The binder covers a β-sheet face of the iron-sulfur cluster assembly protein CyaY from Burkholderia cenocepacia, where aliphatic and aromatic side chains lie beside lysines, arginines and a glutamate. All structures and binding effects described here, however plausible, are computed predictions and not measurements.

CyaY: MSDTEYLARAEAVLAAVERTVDVANDGDHDIDLERNGSVLTLTFENGSKIIVNLQPPMKEVWIAAKAGGFHYRFIDGEWRDTRTGTEFFSALTDYATQQAGLPITFSA

Starting antibody Fv: VH: QVQLVQSGAEVKKPGASVKVSCKASGYTFTDYAHHWVRQAPGQGLEWMGYIFPLVDLIKYNEKFRGKATMTSDTSASTAYMELSSLRSDDTAVYYCARALGFSDVAAYWGQGTTVTVSS VL: DIVMTQSPSTLSASVGDRVTITCKASQDIEEYLAWYQQKPGKAPKLLISDATYLQSGVPSRFSGSGSGTEFTLTISSLQPDDFATYFCQQYFDIPYTFGQGTKLEIK

Computed backbone of the complex, before any changes:
């Protein structure tokens, strides 16, 4: 995958996360969203955070959450955890729901 | 300028505890993971764990679970590592190090703190 | 734990020599590998991250290569300042293990 293709696909991930948070905040959620370049920070009402950031040298997208640090690579049309194969949006849904204490579903 | 300044050398008796400090300057302390690495005399480097205050994440090398406790004081931009129930084989230089950007690689190192455990 | 094995353990060389240090991982670690230089009584200094990315301020005679399970640090023309111990470290999965080190000595 070229650097240009990586950036386009990885930026689409950050955009999808931002859209989901915006929609959730129109409902029952109060999630603070901060974007600084390639770093997206979600802050939940209890003060806990999730970071989603881009890792261009490795062509990955990373999640740092209370559950741990996770690395995703684009494989067969999806962003998959490099260790477990778990799909990115499914995993983020799990981590964010745990930290928010209220269901939130992320999708592409 | 990124800088990490560690507390001074310590001499302890077996069974005591020690708390090593690592004061950060030149960056926003909470935005980076801080690693702890030890080096016993004449030996290689051994990763002990990291603390990442922004996401309230702490990970230990299982070898040091129960021996080492990592904490931080974000208002003081300082990471701490406490070693308990000290034994002679805990004698080592203990380093703190800040991650490189949002990578897990240890890029900026403190000067090290020598902990000597002897009778 | 992922085991990192360096070779050689000790390397004797002369100023001007091209030297190569190898690091092998017990499993695929992609490019999550760093090289450090350490001189006696000093903290390690990061030379290379992501297997090949040379750090700012590190001389261009240093280079890294490899991916997956085999990695190489090369010094193209050895200088007096380069006599030190070199470590690789993987940061693919915790614990972030180091190789045992390679001591580069003057011949």
């Amino acid at each position: 995958m070229s650097d240009t293709e990586y950036l386009a696909r990885a930026e689409a991930v950050l955009a999808a996360v931002e859209r989901t948070v915006d929609v959730a905040n129109d409902g029952d959620h109060d999630i603070d969203l901060e974007r600084n370049g390639s770093v997206l920070t979600l802050t939940f009402e209890n003060g806990s955070k999730i970071i989603v950031n881009l890792q261009p040298p490795m062509k990955e997208v990373w999640i740092a959450a209370k559950a741990g640090g996770f690395h995703y690579r684009f494989i067969d049309g999806e962003w998959r955890d490099t260790r477990t194969g778990t799909e990115f949006f499914s995993a983020l849904t799990d981590y964010a729901t745990q930290q928010a204490g209220l269901p939130i579903t992320f999708s592409a | 300028q990124v800088q990490l300044v560690q507390s001074g050398a310590e001499v302890k008796k077996p069974g005591a505890s020690v708390k090593v400090s690592c004061k950060a300057s030149g960056y926003t302390f909470t935005d980076y993971a801080h690693h702890w690495v030890r080096q016993a005399p004449g030996q290689g480097l051994e990763w002990m764990g990291y603390i990442f205050p922004l996401v309230d994440l702490i990970k230990y090398n299982e070898k040091f679970r129960g021996k080492a406790t990592m904490t931080s004081d974000t208002s003081a931009s300082t990471a701490y590592m406490e070693l308990s129930s000290l034994r002679s084989d805990d004698t080592a230089v203990y380093y703190c190090a800040r991650a490189l950007g949002f990578s897990d690689v240890a890029a900026y190192w403190g000067q090290g703190t020598t902990v000597t455990v002897s009778s | 734990d992922i085991v990192m094995t360096q070779s050689p353990s000790t390397l004797s060389a002369s100023v001007g020599d091209r030297v190569t240090i190898t690091c092998k991982a017990s499993q695929d670690i992609e490019e999550y590998l760093a090289w450090y230089q350490q001189k006696p009584g000093k903290a390690p200094k990061l030379l290379i991250s992501d297997a090949t990315y040379l750090q700012s301020g590190v001389p261009s005679r240093f280079s890294g290569s490899g991916s997956g399970t085999e990695f190489t640090l090369t010094i193209s023309s050895l200088q007096p300042d380069d006599f030190a111990t070199y470590f690789c470290q993987q940061y693919f999965d915790i614990p972030y293990t180091f190789g045992q080190g390679t001591k580069l000595e003057i011949k």

Numbering is sequential along each chain. Binder residues are marked VH or VL, and all others belong to CyaY. Each design is built from and compared with the reference, the best design so far.

## Design 1: VH Asp56

VH aspartate 56, grazing Lys66 from CDR-H2, changes to glycine. In this variant, predicted recognition of CyaY about equals that of the reference, which stays. No reliable pose emerges to interpret.

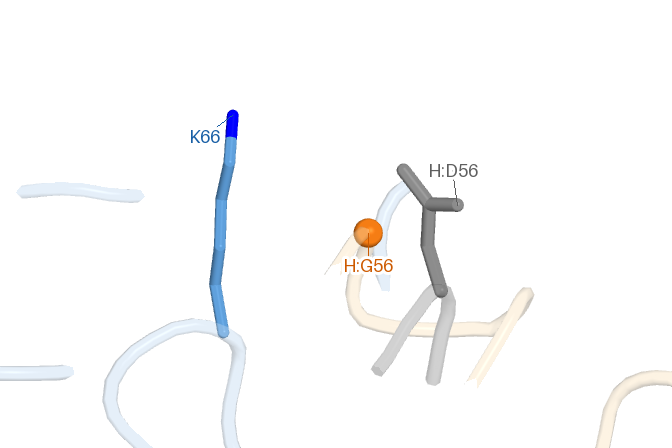
VH aspartate 56 to glycine near Lys66, with the old residue gray, the new orange and the target blue. Here and below, any dashes link polar atoms that lie close in one sampled model; a bond that most other predictions lack is treated as absent in the text.

## Design 2: VL Asp50

VL aspartate 50, against Met58 in CDR-L2's footprint, changes to tryptophan. The predicted effect is weaker binding. The indole may be too bulky, but the pose is too uncertain to tell.

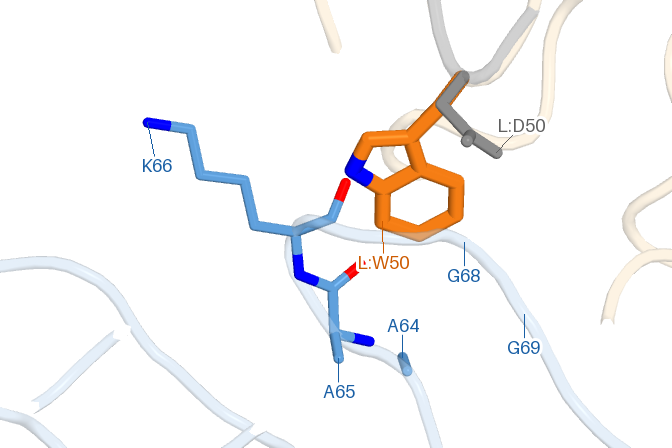
VL aspartate 50 to tryptophan near Ala64, Lys66 and Gly68, with the old binder overlaid on the new pose.

## Design 3: VH Lys59 and VL Asp93

VH lysine 59 changes to isoleucine and VL aspartate 93 to histidine; the originals skim Ala67 and Arg83, respectively. Affinity is expected to decrease. Without a dependable pose, the cause remains open.

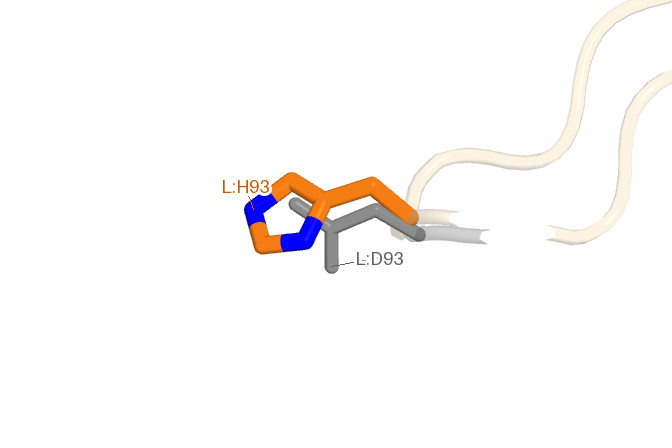
VL aspartate 93 to histidine, with no target residue near enough to draw.

## Design 4: VH Ser103

In CDR-H3, VH serine 103, scarcely reaching Gln55 and Trp62, changes to phenylalanine. With this replacement, modelled binding is greatly enhanced, and the design becomes the reference. The ring lies against Trp62, Ile63, Ala64, Gly69 and His71, probably burying a largely nonpolar patch that serine cannot cover.

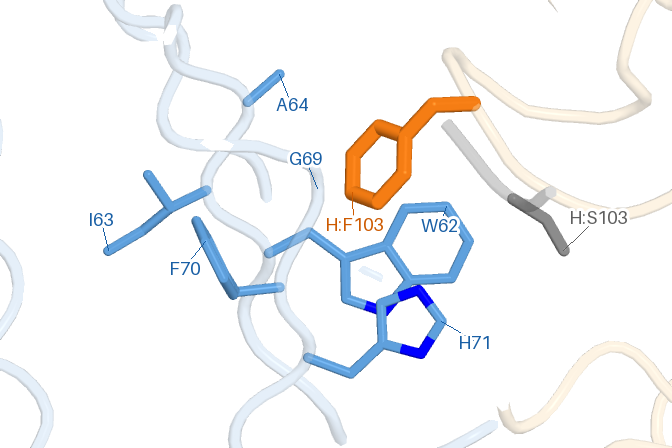
VH serine 103 to phenylalanine among Trp62, Ala64 and His71, with the old binder overlaid.

## Design 5: VH Leu54 and Asp104

VH leucine 54, touching Lys49 and Ile51, and VH aspartate 104, touching Trp62, both change to isoleucine. Predicted recognition is far poorer than in the reference. Both keep their partners and VH Ile104 adds His71, but VH Val55 loses Lys49 and VH Phe103 loses Ile63. Either branched side chain might disturb its neighbour.

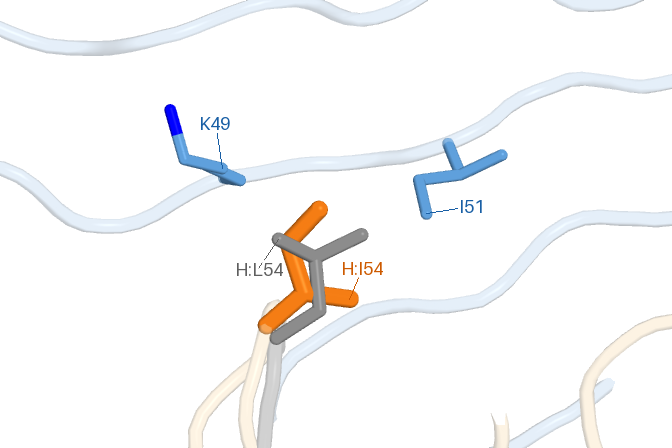
VH leucine 54 to isoleucine beside Lys49 and Ile51.

## Design 6: VH Phe103

VH phenylalanine 103, on the Trp62 patch, changes to tyrosine. The expected effect is that binding weakens. The ring keeps its partners and adds hydrogen bonds to the Ile63 and Phe70 backbone, while CDR-H2 loses contacts with Ala64 and Ala65. Accommodating and desolvating the hydroxyl may cost more than those bonds repay.

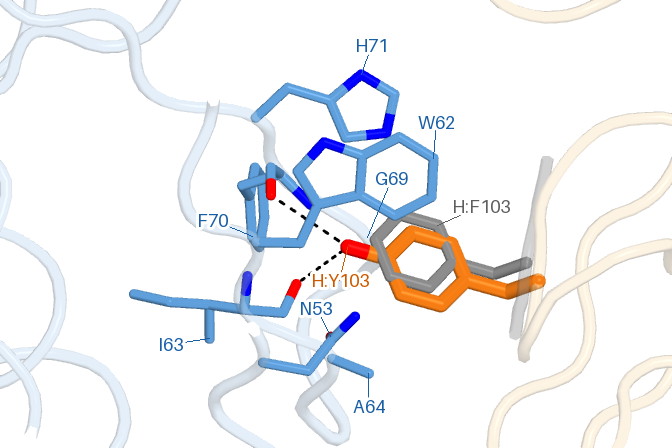
VH phenylalanine 103 to tyrosine near Trp62, Ile63 and Phe70.

## Design 7: VH Leu54

VH leucine 54, against Lys49 and Ile51, changes to isoleucine alone. Computed affinity stays about level, and the reference stands. The isomer touches the same residues, suggesting that the loss in design 5 stems from VH Ile104 or the combination.

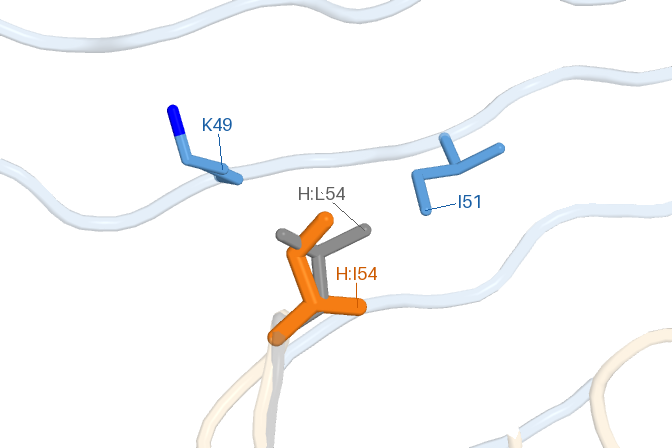
VH leucine 54 to isoleucine, with Lys49 and Ile51.

## Design 8: VH Asp104 and VL Tyr32

VH aspartate 104, on Trp62, changes to phenylalanine, and VL tyrosine 32, hydrogen-bonded to Glu60, His71 and Thr82, to lysine. With both applied, predicted binding is reduced. VH Phe104 covers Trp62, Gly69 and His71, while VH Phe103 loses Trp62 and Ile63. The lysine pairs with Glu60 but approaches Arg73. Competing rings and charge repulsion could each contribute.

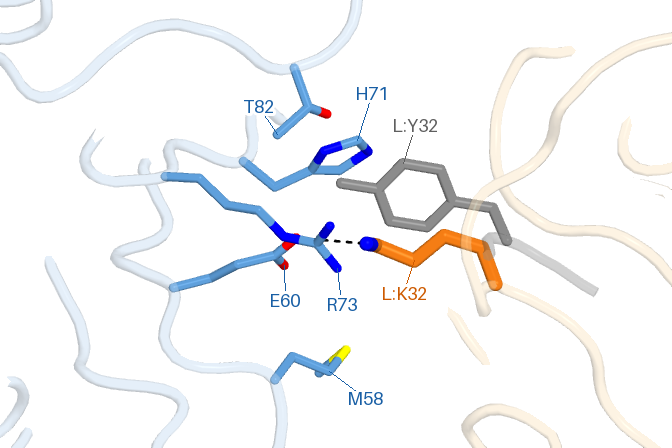
VL tyrosine 32 to lysine near Glu60, His71 and Arg73.

## Design 9: VH Phe52 and Gly101

VH phenylalanine 52, against Ala64, changes to leucine, and VH glycine 101, lacking a consistent partner, to aspartate. Predicted recognition improves, making this the reference. VH Leu52 only brushes Ala64, VH Asp101 hydrogen-bonds to Gln55, and VH Phe102 and Phe103 gain Ile51 and Phe70, respectively. CDR-H3 may sit more snugly, though neither replacement can be credited alone.

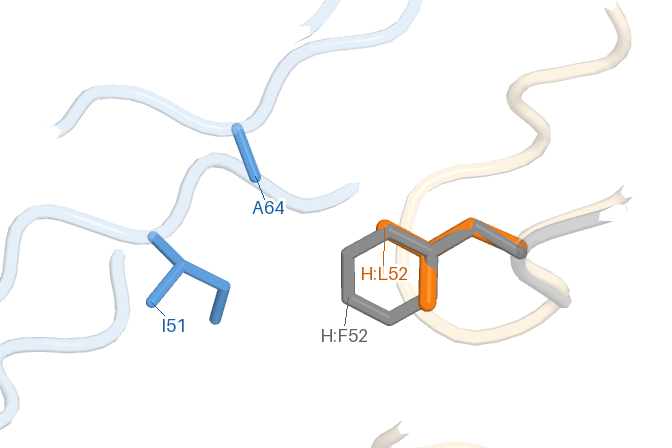
VH phenylalanine 52 to leucine beside Ile51 and Ala64.

## Design 10: VL Glu31

VL glutamate 31, salt-bridged to Arg73 from CDR-L1, changes to tryptophan. Modelled binding gets neither clearly stronger nor weaker, so the glutamate stays. The indole rests on Met58 and Arg73, perhaps offsetting the lost ion pair.

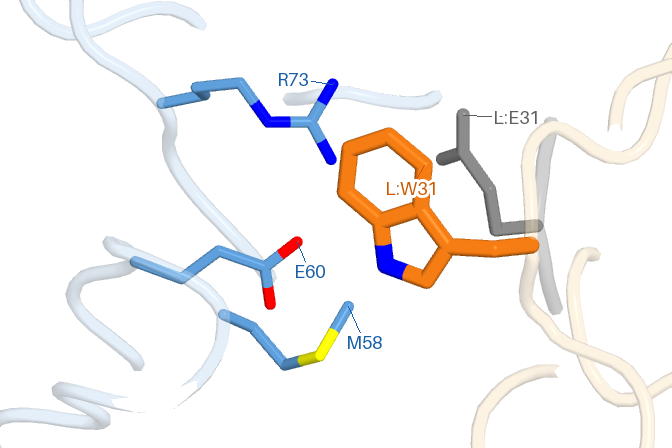
VL glutamate 31 to tryptophan near Met58 and Arg73.

## Design 11: VH Val55 and Phe102

VH valine 55, touching Lys49, Ala64 and Ala65, changes to phenylalanine, and VH phenylalanine 102, covering Val39, Ile51 and Asn53, to glycine. Affinity is predicted to fall sharply. No trustworthy pose results, so crowding at the first site and lost packing at the second remain conjectures.

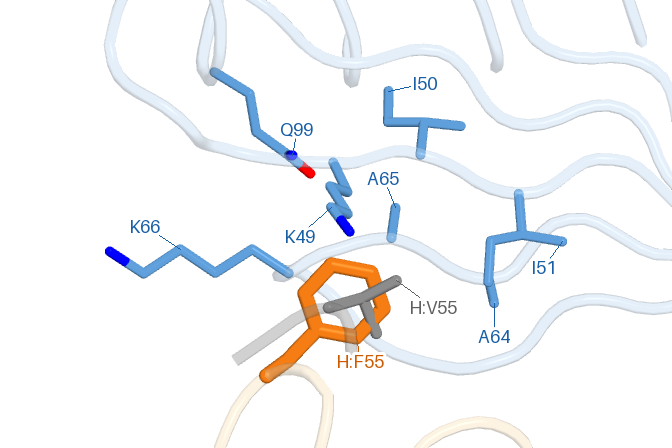
VH valine 55 to phenylalanine near Lys49, Ile51 and Ala64.

## Design 12: VH Phe103

VH phenylalanine 103, on the Trp62 patch, reverts to serine. With this reversal, computed binding is greatly reduced. Serine retains only Trp62, supporting the view that the ring's broad coverage anchors the interface.

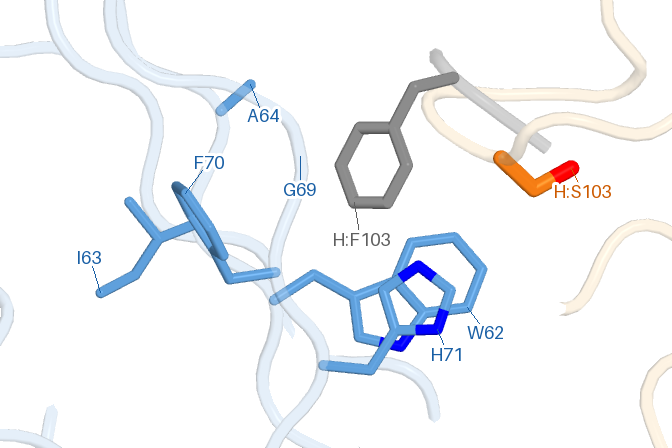
VH phenylalanine 103 to serine among Trp62, Phe70 and His71.

## Design 13: VL Tyr32

VL tyrosine 32, now hydrogen-bonded to Glu60 and Thr82 and resting on His71, changes to lysine alone. Predicted recognition is poorer than in the reference. A salt bridge to Glu60 forms, but apparently cannot make up for the lost ring contacts and the nearby positive charge of Arg73.

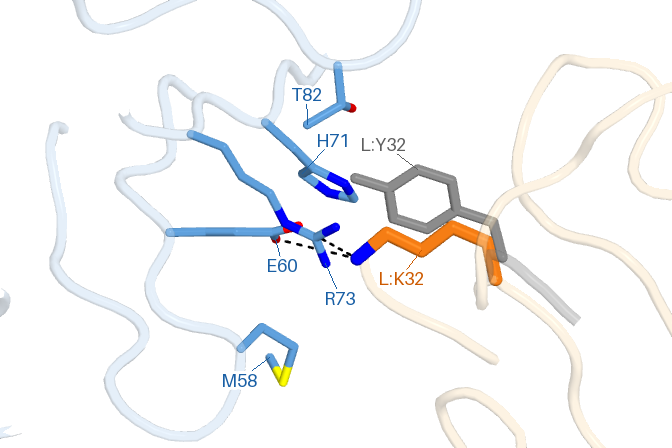
VL tyrosine 32 to lysine beside Glu60, Arg73 and Thr82.

## Design 14: VL Tyr32

VL tyrosine 32, with the same partners, changes to leucine. The predicted effect is much weaker binding. Leucine touches only Met58 and has no hydroxyl to offer, so hydrophobicity alone seems inadequate at this polar site.

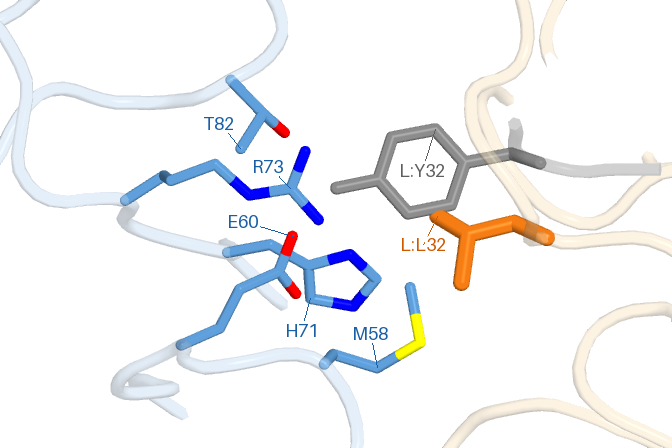
VL tyrosine 32 to leucine near Met58, Glu60 and His71.

## Design 15: VH Asp101 and Asp104

VH aspartate 101, hydrogen-bonded to Gln55, changes to glycine, and VH aspartate 104, on Trp62, to valine. Affinity is expected to drop steeply. Valine keeps Trp62, but the Gln55 bond disappears and VH Phe103 loses Ile63 and Phe70. Together, the replacements may unsettle CDR-H3.

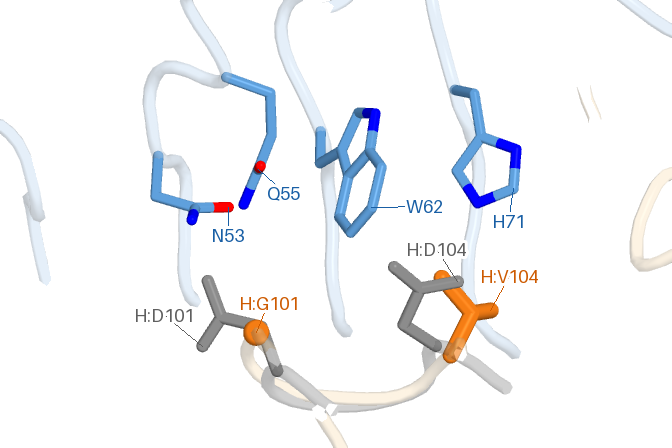
VH aspartate 101 to glycine and aspartate 104 to valine, near Gln55 and Trp62.

## Design 16: VH Asp101

VH aspartate 101, the partner of Gln55, changes to tyrosine. With this replacement, modelled binding is roughly maintained, and the reference is kept. Packing against Gln55 and Trp62 appears to substitute for the hydrogen bond.

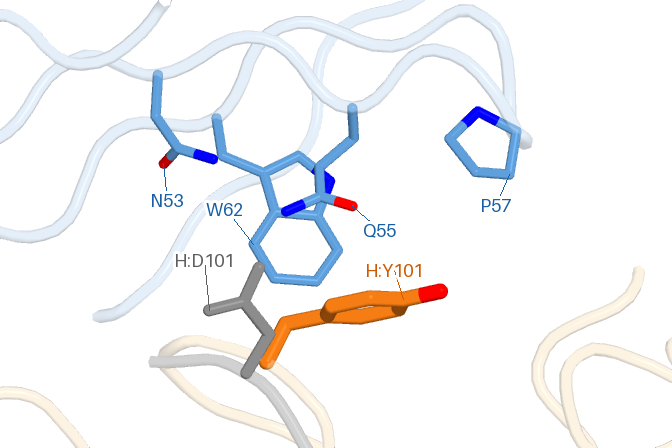
VH aspartate 101 to tyrosine beside Gln55 and Trp62.

## Design 17: VL Tyr32 and Tyr53

VL tyrosine 32, engaging Glu60, His71 and Thr82, changes to serine. VL tyrosine 53, touching Met58 and hydrogen-bonded to the Pro57 backbone, changes to phenylalanine. Predicted recognition is far poorer. The serine merely grazes Arg83, and the phenylalanine meets Pro57 without the bond. Either loss may matter.

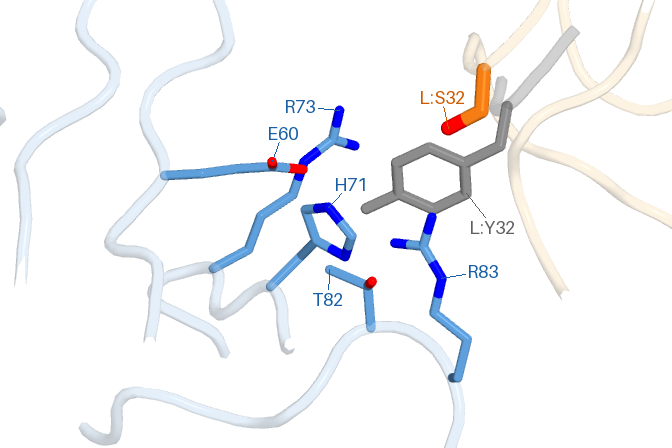
VL tyrosine 32 to serine near Glu60, Thr82 and Arg83.

## Design 18: VL Glu30

VL glutamate 30, salt-bridged to Arg73, changes to valine. The predicted effect is stronger binding, and this becomes the reference. Valine only brushes Arg73 and Thr82, so its contacts do not explain the gain. The glutamate approaches Glu60 in several earlier variants, and removing it may relieve repulsion.

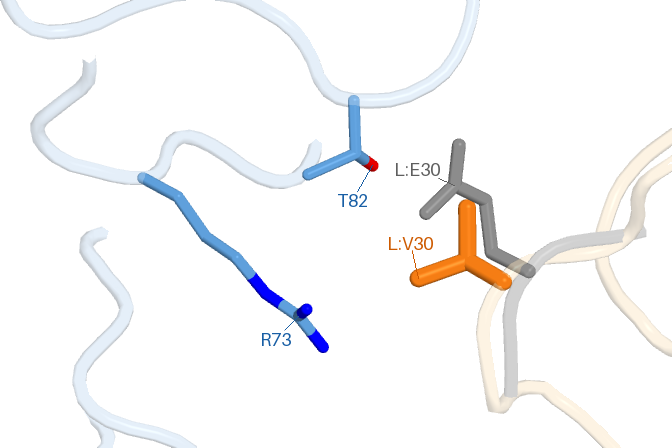
VL glutamate 30 to valine near Arg73 and Thr82.

## What CyaY asks of a binder

Design 18 is the best overall, predicted to bind far better than the start. It carries VH phenylalanine 52 to leucine, VH glycine 101 to aspartate, VH serine 103 to phenylalanine and VL glutamate 30 to valine.

Final Fv: VH: QVQLVQSGAEVKKPGASVKVSCKASGYTFTDYAHHWVRQAPGQGLEWMGYILPLVDLIKYNEKFRGKATMTSDTSASTAYMELSSLRSDDTAVYYCARALDFFDVAAYWGQGTTVTVSS VL: DIVMTQSPSTLSASVGDRVTITCKASQDIVEYLAWYQQKPGKAPKLLISDATYLQSGVPSRFSGSGSGTEFTLTISSLQPDDFATYFCQQYFDIPYTFGQGTKLEIK

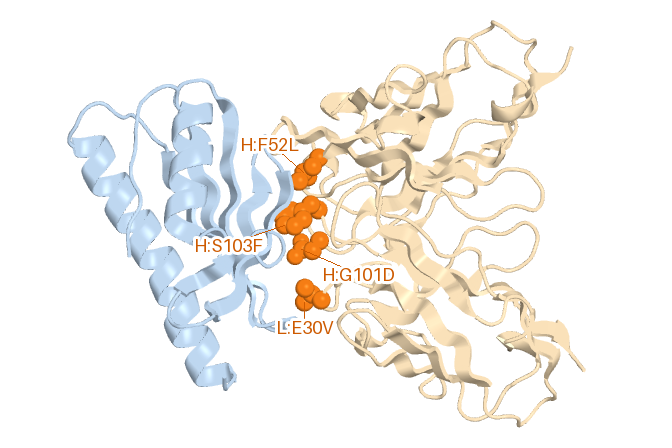
The final complex, with CyaY pale blue, the binder pale orange and the changed side chains as orange spheres.

The predictions favor two aromatic anchors: phenylalanine at VH 103, without a hydroxyl, on the Trp62 patch, and tyrosine at VL 32, whose hydroxyl reaches Glu60 and Thr82. Nonpolar side chains at VH 54, 55 and 102 cover the sheet around Lys49 and Ile51. VH Leu52 and Asp101 are favored as a pair, and valine is preferred to glutamate at VL 30. There is latitude for isoleucine at VH 54, glycine at VH 56, tyrosine at VH 101 and tryptophan at VL 31.

The predictions disfavor replacing either anchor or placing tryptophan at VL 50. On the evidence of paired replacements only, they also caution against hydrophobic substitutes for VH Asp104, and against enlarging VH Val55 while removing the ring of VH Phe102.